# Substitutions in a minibinder against ribosomal protein bL28

The target is large ribosomal subunit protein bL28 from Bacteroides fragilis: MSKICQITGKKAMIGNNVSHSKRRTKRTFDLNLFNKKFYYVEQDCWISLSLCAAGLRIINKKGLDAALNDAVAKGYCDWKTIKVVG

The starting design is a 68-residue minibinder: SAEDERLKREYSRRFREVRRRGSIREVEAAIAELDRLARERPSLGFFVYVERRLLERALRRLRRRAAQ

Predicted complex (target, then binder):
């Protein structure tokens, strides 16, 4: 089903053709989303997110707190979609 | 900020104790306090959300035990 990077709001384009005669459009939408767990030391728990490489770079650059606060403020994800594991 | 990090440590320690040993009323009060904190300090929004989830899990367990 459609998947969205929880940090950047970008959607992965899934294999259905955008155009019958032009399958090349998949190149501009080669967003690979992956699940990654982040240890949140303050509460000794894990946070699971679905994100693309750009989203991971944002988290690495400014931290989990700032990245998620910004993403939620911009409407890219909802607090309810952030999975607290453990 | 350094103050945010200090606040997160203090709230985390206190609310861990509330989850372990608190009454239903104490857990409910902690949740209300967190909602106020998030309004006053948006930079703590994610921290508050995670802590709130943990307190809500504890609250459900406490209510289930009270009903037994």
């Amino acid at each position: 089903m459609s998947k969205i990077c929880q940090i950047t709001g970008k959607k992965a384009m899934i294999g259905n053709n955008v155009s019958h005669s032009k399958r090349r459009t998949k190149r501009t939408f080669d967003l690979n989303l992956f699940n990654k767990k982040f240890y949140y030391v303050e509460q000794d728990c894990w946070i699971s997110l679905s994100l693309c490489a750009a989203g991971l770079r944002i988290i690495n650059k400014k931290g989990l707190d700032a990245a998620l606060n910004d993403a939620v403020a911009k409407g890219y994800c909802d607090w309810k979609t952030i999975k607290v594991v453990g | 900020s350094a103050e945010d990090e200090r606040l997160k440590r203090e709230y985390s320690r206190r609310f861990r104790e509330v989850r372990r040993r608190g009454s239903i009323r104490e857990v409910e009060a902690a949740i209300a306090e967190l909602d106020r904190l998030a309004r006053e300090r948006p930079s703590l929004g994610f921290f508050v959300y995670v802590e709130r989830r943990l307190l809500e899990r504890a609250l459900r367990r406490l209510r289930r035990r009270a009903a037994q």

The site on the target comprises strand residues Y40, D44, C45, I47 and V84, helix residues L64, D65, L68, N69, W79 and K80, and loop residues V41, E42, Q43, I82 and G86. All structures and binding changes here come from a model's predictions, and none is measured.

Each step alters the incumbent, meaning the best design so far. The first incumbent is the starting design, which the model cannot place on the target with confidence.

## Step 1: K8R

Binder K8, in helix 1, has no reliable contacts and becomes arginine. The variant is predicted to be a weaker hit than the incumbent. Its placement is also uncertain, so contacts cannot explain the drop.

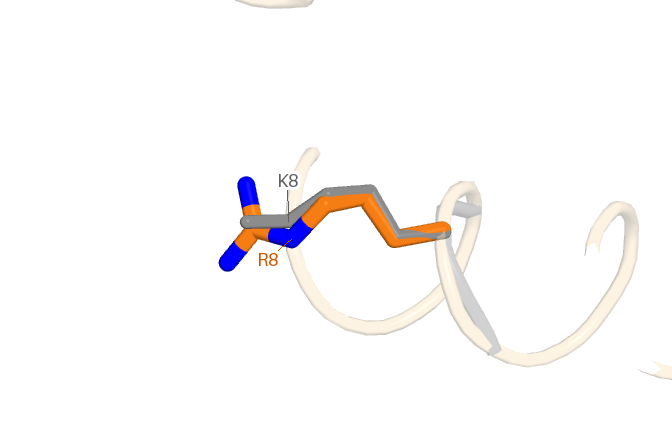
K8R, with the old binder laid onto the new pose, the old side chain gray and the new one orange; target residues, blue in close-ups, are too distant to appear. Only one of the repeated predictions is pictured each time, with dashes for its possible hydrogen bonds; the description keeps to bonds found in a majority of the models.

## Step 2: K8G

The same lysine becomes glycine. Our model suggests that this hinders recognition of the target. No clear pose emerges, though glycine's tendency to loosen helices could contribute.

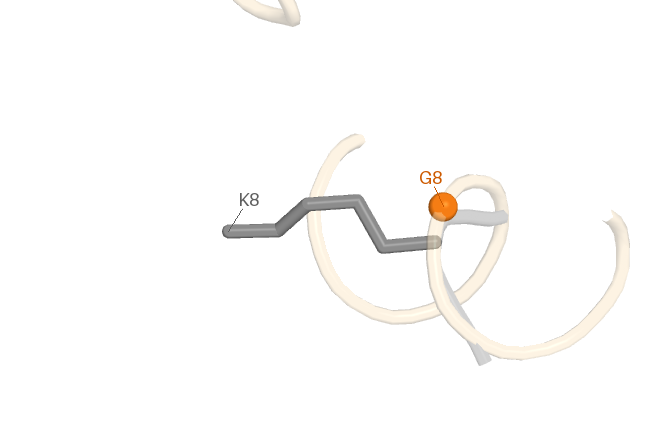
K8G in overlay, with no target residue near enough to draw.

## Step 3: Y49E

Binder Y49, in helix 3 and without defined partners, becomes glutamate. With this in place, the design is expected to bind worse. Neither version docks convincingly, leaving the cause open.

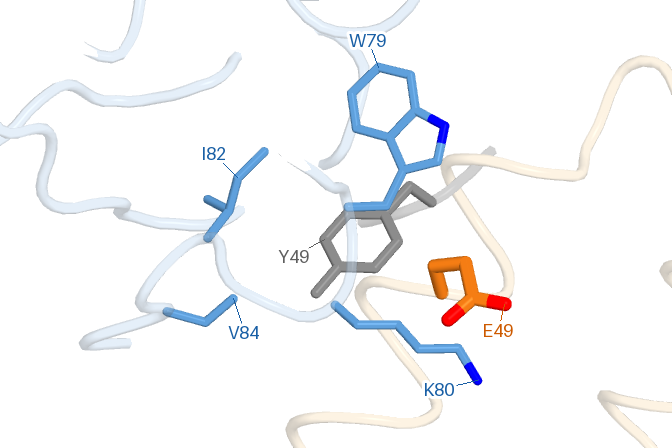
Y49E beside target W79, K80, I82 and V84.

## Step 4: K8A

Alanine replaces binder K8, which still has no assignable contacts. The computed outcome is negative for binding, and the pose remains unresolved. Alanine suits helices, so helix loosening cannot account for all the losses at this position.

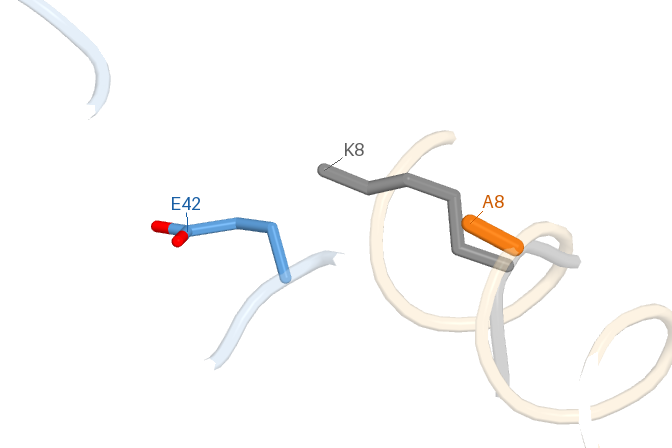
K8A in overlay, with target E42.

## Step 5: S12T and R53L

Binder S12 in helix 1 becomes threonine and R53 in helix 3 becomes leucine; neither has established contacts. Our calculations indicate that the pair is roughly neutral toward complex formation. The binder still lacks a dependable position, and neither substitution is kept.

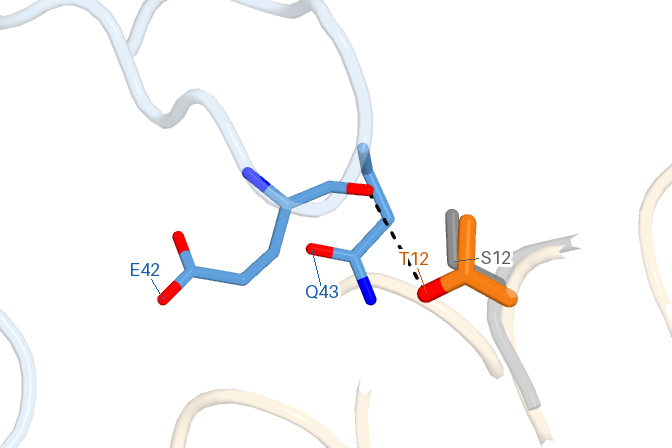
S12T with target E42 and Q43.

## Step 6: G45A and Y49R

Two helix 3 residues with no known partners change, G45 to alanine and Y49 to arginine. This binder is modelled as a weaker hit than the incumbent. There is no trustworthy interface to inspect, and the two effects cannot be separated.

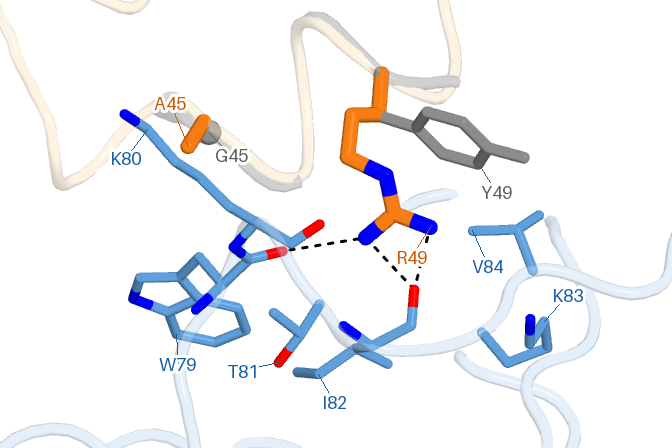
Y49R and G45A in overlay, with target W79 through V84.

## Step 7: P42R and F47R

Arginines replace binder loop residue P42 and helix 3 residue F47, whose contacts are undefined. The model suggests that the pair hinders recognition. Docking stays ambiguous and offers no explanation, and the starting design remains the incumbent.

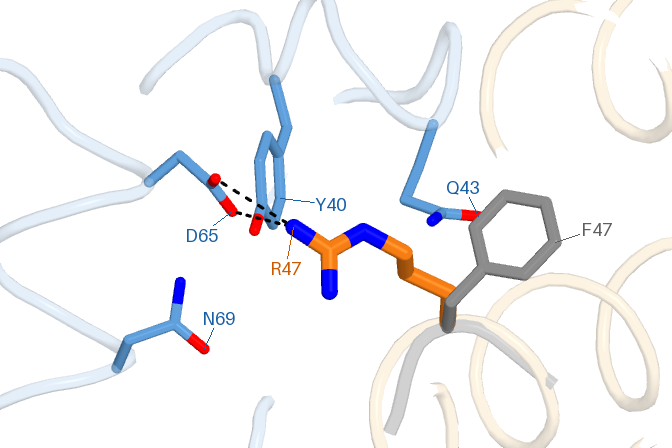
F47R in overlay, with target Y40, Q43, D65 and N69.

## Step 8: E51S

Binder E51, in helix 3 and likewise unplaced, becomes serine. The design is expected to bind far better and becomes the incumbent. A confident pose appears, with S51 hydrogen bonding to target Q43. A small, neutral hydroxyl group probably fits where the longer, charged glutamate prevents close approach.

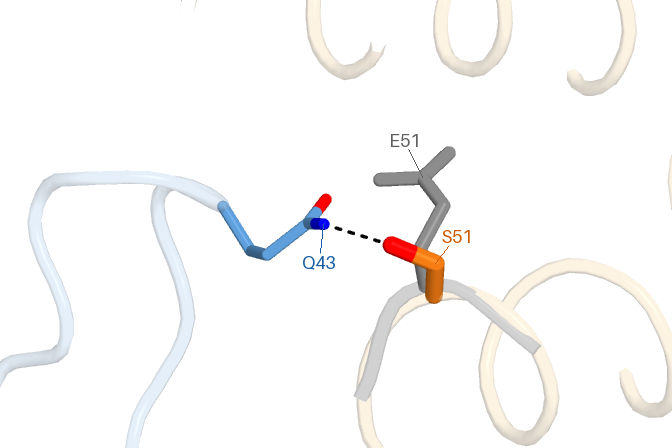
E51S with target Q43.

## Step 9: V50W

Binder V50, which nestles against target Y40, Q43 and V84, becomes tryptophan. The computed outcome is strongly negative for binding. The defined pose is lost, probably because the indole ring is too large for a space that accommodates valine.

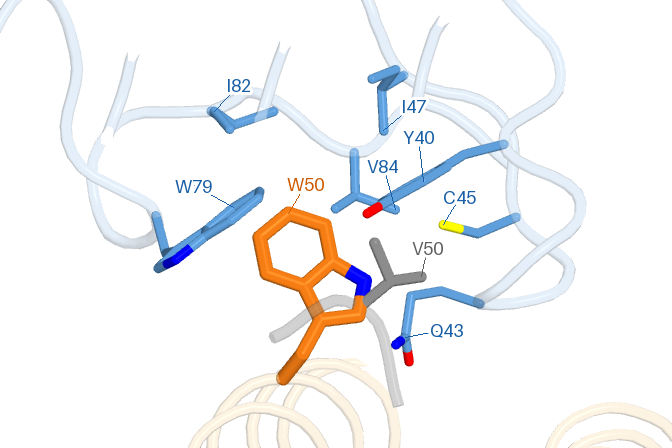
V50W among target Y40, Q43, C45, I47, W79, I82 and V84.

## Step 10: Y49E

Glutamate again replaces binder Y49, which now lies against target W79 and I82 and hydrogen bonds to their backbones. Our calculations indicate little effect on complex formation, and the incumbent stays.

E49 retains only the packing with target W79, and binder V50 loses target V84. However, binder R53 takes over the backbone hydrogen bonds and binder F47 meets target Y40, which may compensate. The same substitution is unfavorable in step 3, so its effect depends on the background.

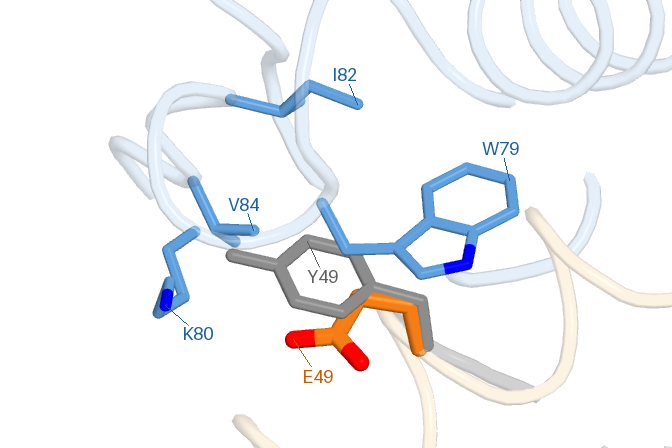
Y49E with target W79, K80, I82 and V84.

## Step 11: F47D and R57M

Binder F47, resting on target E42 and Q43, becomes aspartate, while binder R57, hydrogen bonded to the target V84 backbone, becomes methionine. The variant is predicted to be a far weaker hit. It no longer docks reliably. Aspartate may repel target E42, and methionine cannot supply arginine's hydrogen bond, so either could be responsible.

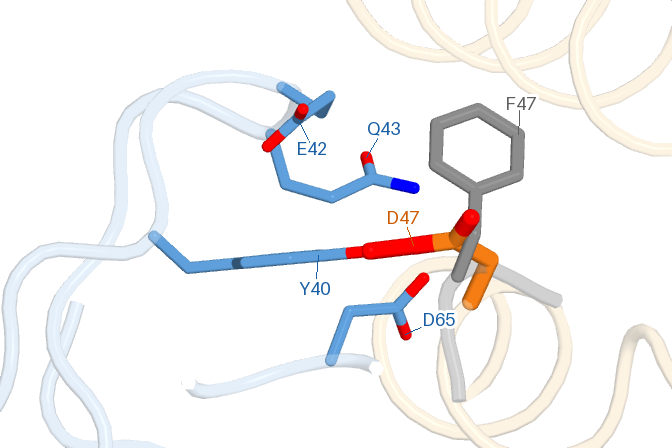
F47D with target Y40, E42, Q43 and D65.

## Step 12: K8R and L55A

Binder K8, now packed against target E42 and salt bridged to both it and D65, becomes arginine. Binder L55, in helix 3 with no persistent target contact, becomes alanine. Our model suggests that the pair enhances recognition, and both are carried forward.

R8 keeps the salt bridges and adds packing against target D65, while binder E5 no longer sits near the like charge of target E42. A55 stays off the interface. Arginine's broad charged group may suit this acidic patch once the binder is docked, unlike in step 1, but L55A could also contribute.

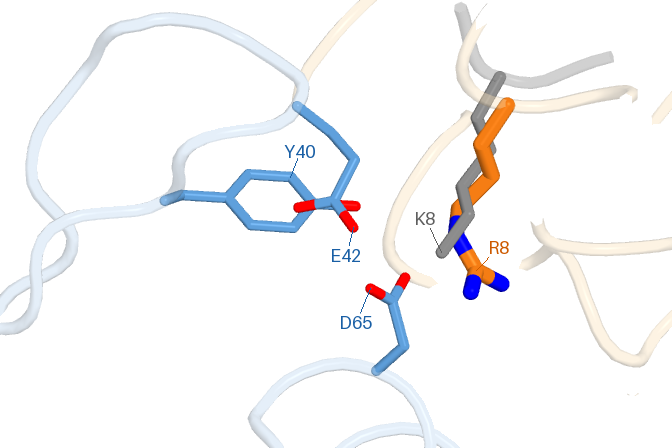
K8R with target Y40, E42 and D65.

## Step 13: S12G and S51N

Binder S12, hydrogen bonded to the target E42 backbone, becomes glycine, and binder S51, hydrogen bonded to target Q43, becomes asparagine. With both in place, the design is expected to bind far worse. Its pose becomes uncertain. Asparagine may be too large at position 51, as glutamate seems to be, but this step alone cannot assign the loss.

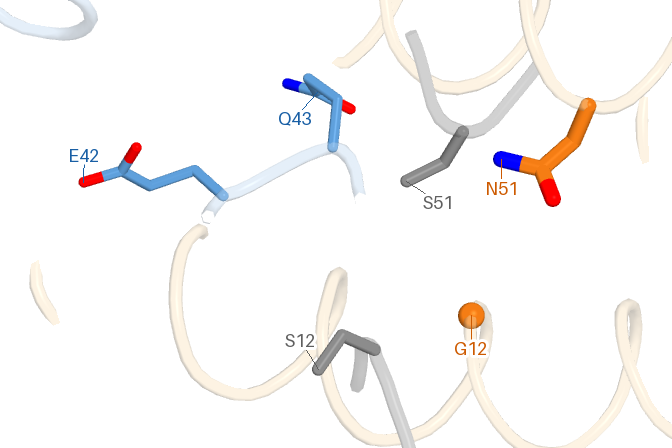
S12G and S51N with target E42 and Q43.

## Step 14: R8K and F46L

Binder R8, bridging target E42 and D65, returns to lysine. Binder F46, surrounded by target Y40, I47, L64, D65, L68 and W79, becomes leucine. Against the incumbent, the computed outcome is negative for binding.

L46 keeps the same neighbors and the backbone hydrogen bond to target N69, and the binder F47 backbone gains a bond to target Y40. K8 keeps the salt bridges but loses packing with target D65, and binder E5 again approaches target E42. Either that repulsion or a less completely filled pocket could explain the decline.

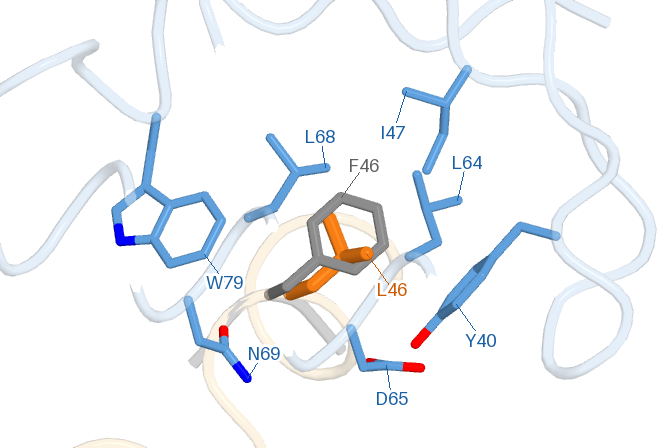
F46L among target Y40, I47, L64, D65, L68, N69 and W79.

## Step 15: F47E

Glutamate replaces binder F47, whose ring lies on target E42 and Q43. Our calculations indicate that this strongly disfavors complex formation. The model can no longer settle on a pose. As with aspartate in step 11, the likely problem is losing the ring while putting an acid beside target E42.

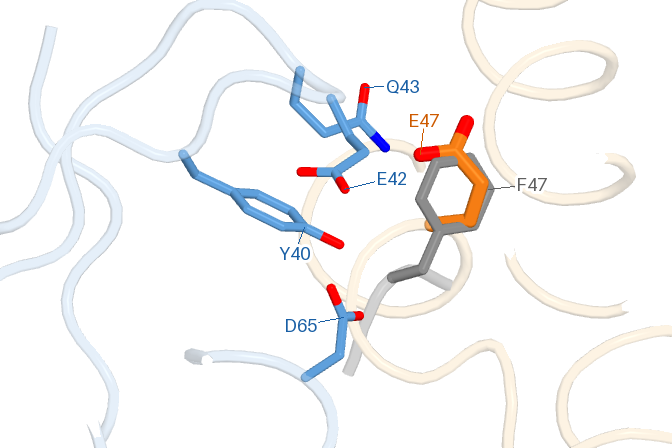
F47E laid onto the earlier design's pose, with target Y40, E42, Q43 and D65.

## Step 16: S12G

Binder S12, hydrogen bonded to the target E42 backbone, becomes glycine with no accompanying change. The variant is predicted to be a stronger hit and becomes the incumbent.

G12 only grazes target E42 and Q43, but binder R16 now packs against that glutamine, and binder R19 hydrogen bonds to its backbone and side chain. Removing the serine side chain may let helix 1 settle closer. The result also points to S51N as the damaging substitution in step 13.

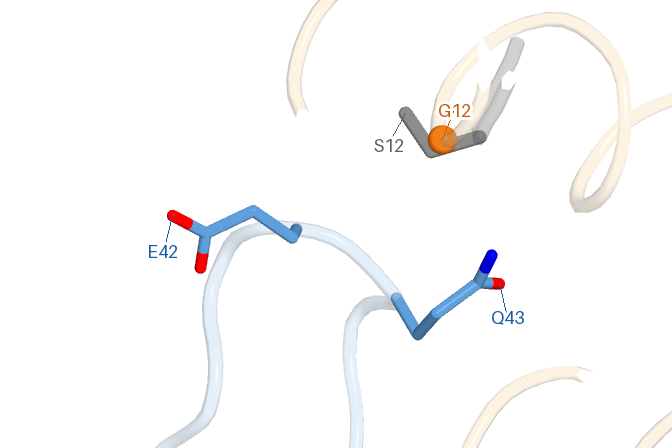
S12G with target E42 and Q43.

## Step 17: R8N

Asparagine replaces binder R8, which packs and forms salt bridges with target E42 and D65. Our model suggests that this greatly hinders recognition. N8 merely brushes target Y40, E42 and D65. Binder R16 and S51 lose their packing with target Q43, as does binder R20 with target D44. A long, positive side chain here probably anchors the surrounding interface.

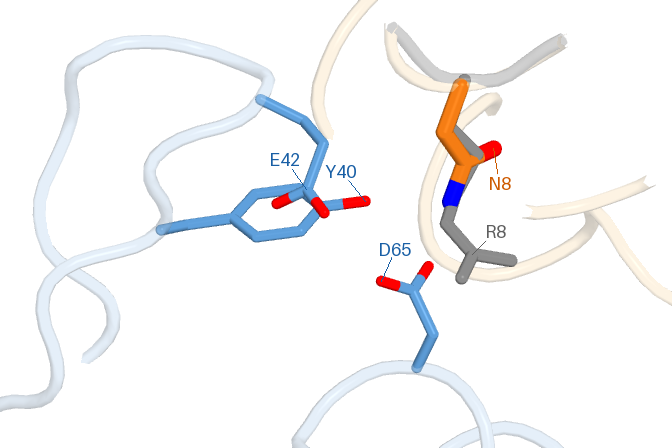
R8N with target Y40, E42 and D65.

## Step 18: Y11K and R53E

Binder Y11, in helix 1 with no lasting target contact, becomes lysine, and binder R53, lying against target V84, becomes glutamate. With both in place, the design is expected to bind better, and both are kept. K11 stays off the target, E53 still touches target V84, and the binder G12 backbone gains a hydrogen bond to target Q43. That bond may help, but the substituted residues' own contacts do not explain the gain, and neither can be credited alone.

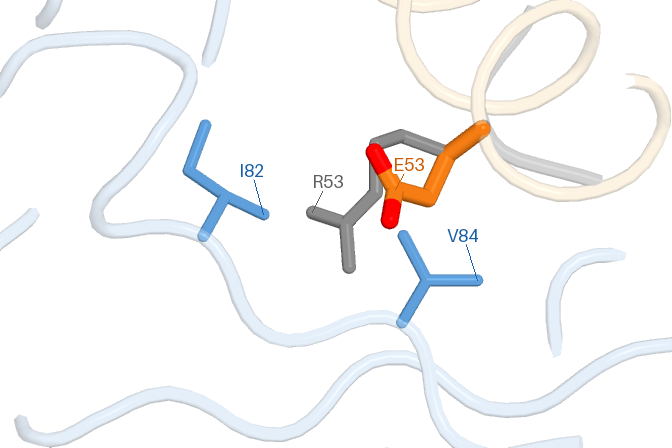
R53E with target I82 and V84.

## The resulting design

The best design overall carries K8R, Y11K, S12G, E51S, R53E and L55A: SAEDERLRREKGRRFREVRRRGSIREVEAAIAELDRLARERPSLGFFVYVSRELAERALRRLRRRAAQ

It has a confidently modelled interface and is predicted to bind far better than the start.

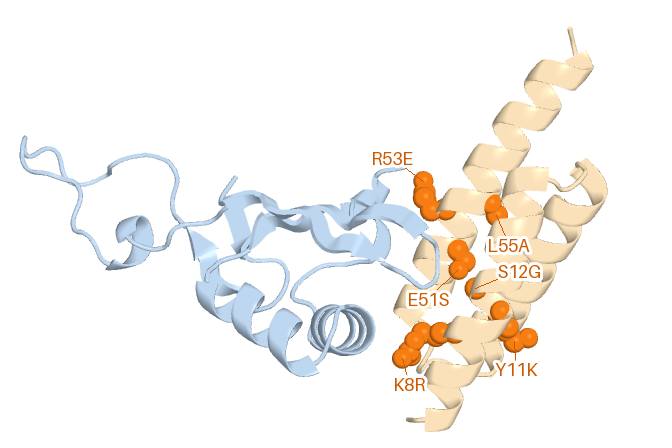
The final complex, with the target pale blue, the binder pale orange and side chains that differ from the start as orange spheres.

## What this target wants from a binder

On binder helix 3, the predictions favor a hydrophobic face with closely fitted side chains. F46 occupies the largely nonpolar pocket around target I47, L64, L68 and W79, aromatic F47 covers target Y40 and E42, and compact V50 joins L54 against target Q43 and V84. Position 51 does best with a small serine that hydrogen bonds to target Q43. Binder Y49 and R57 bond to the target backbone, although the tyrosine appears replaceable when R53 is present to take over.

On binder helix 1, the predictions favor arginine at position 8 to reach target E42 and D65, and glycine at 12, which seems to let R16 and R19 engage target Q43. Binder R20 adds a salt bridge to target D44.

The predictions argue against an acid at binder position 47, tryptophan's bulk at 50, glutamate or asparagine at 51, and short, neutral residues at 8. They also favor retesting a substitution on its own or after the pose changes, since its companions and background can alter the outcome.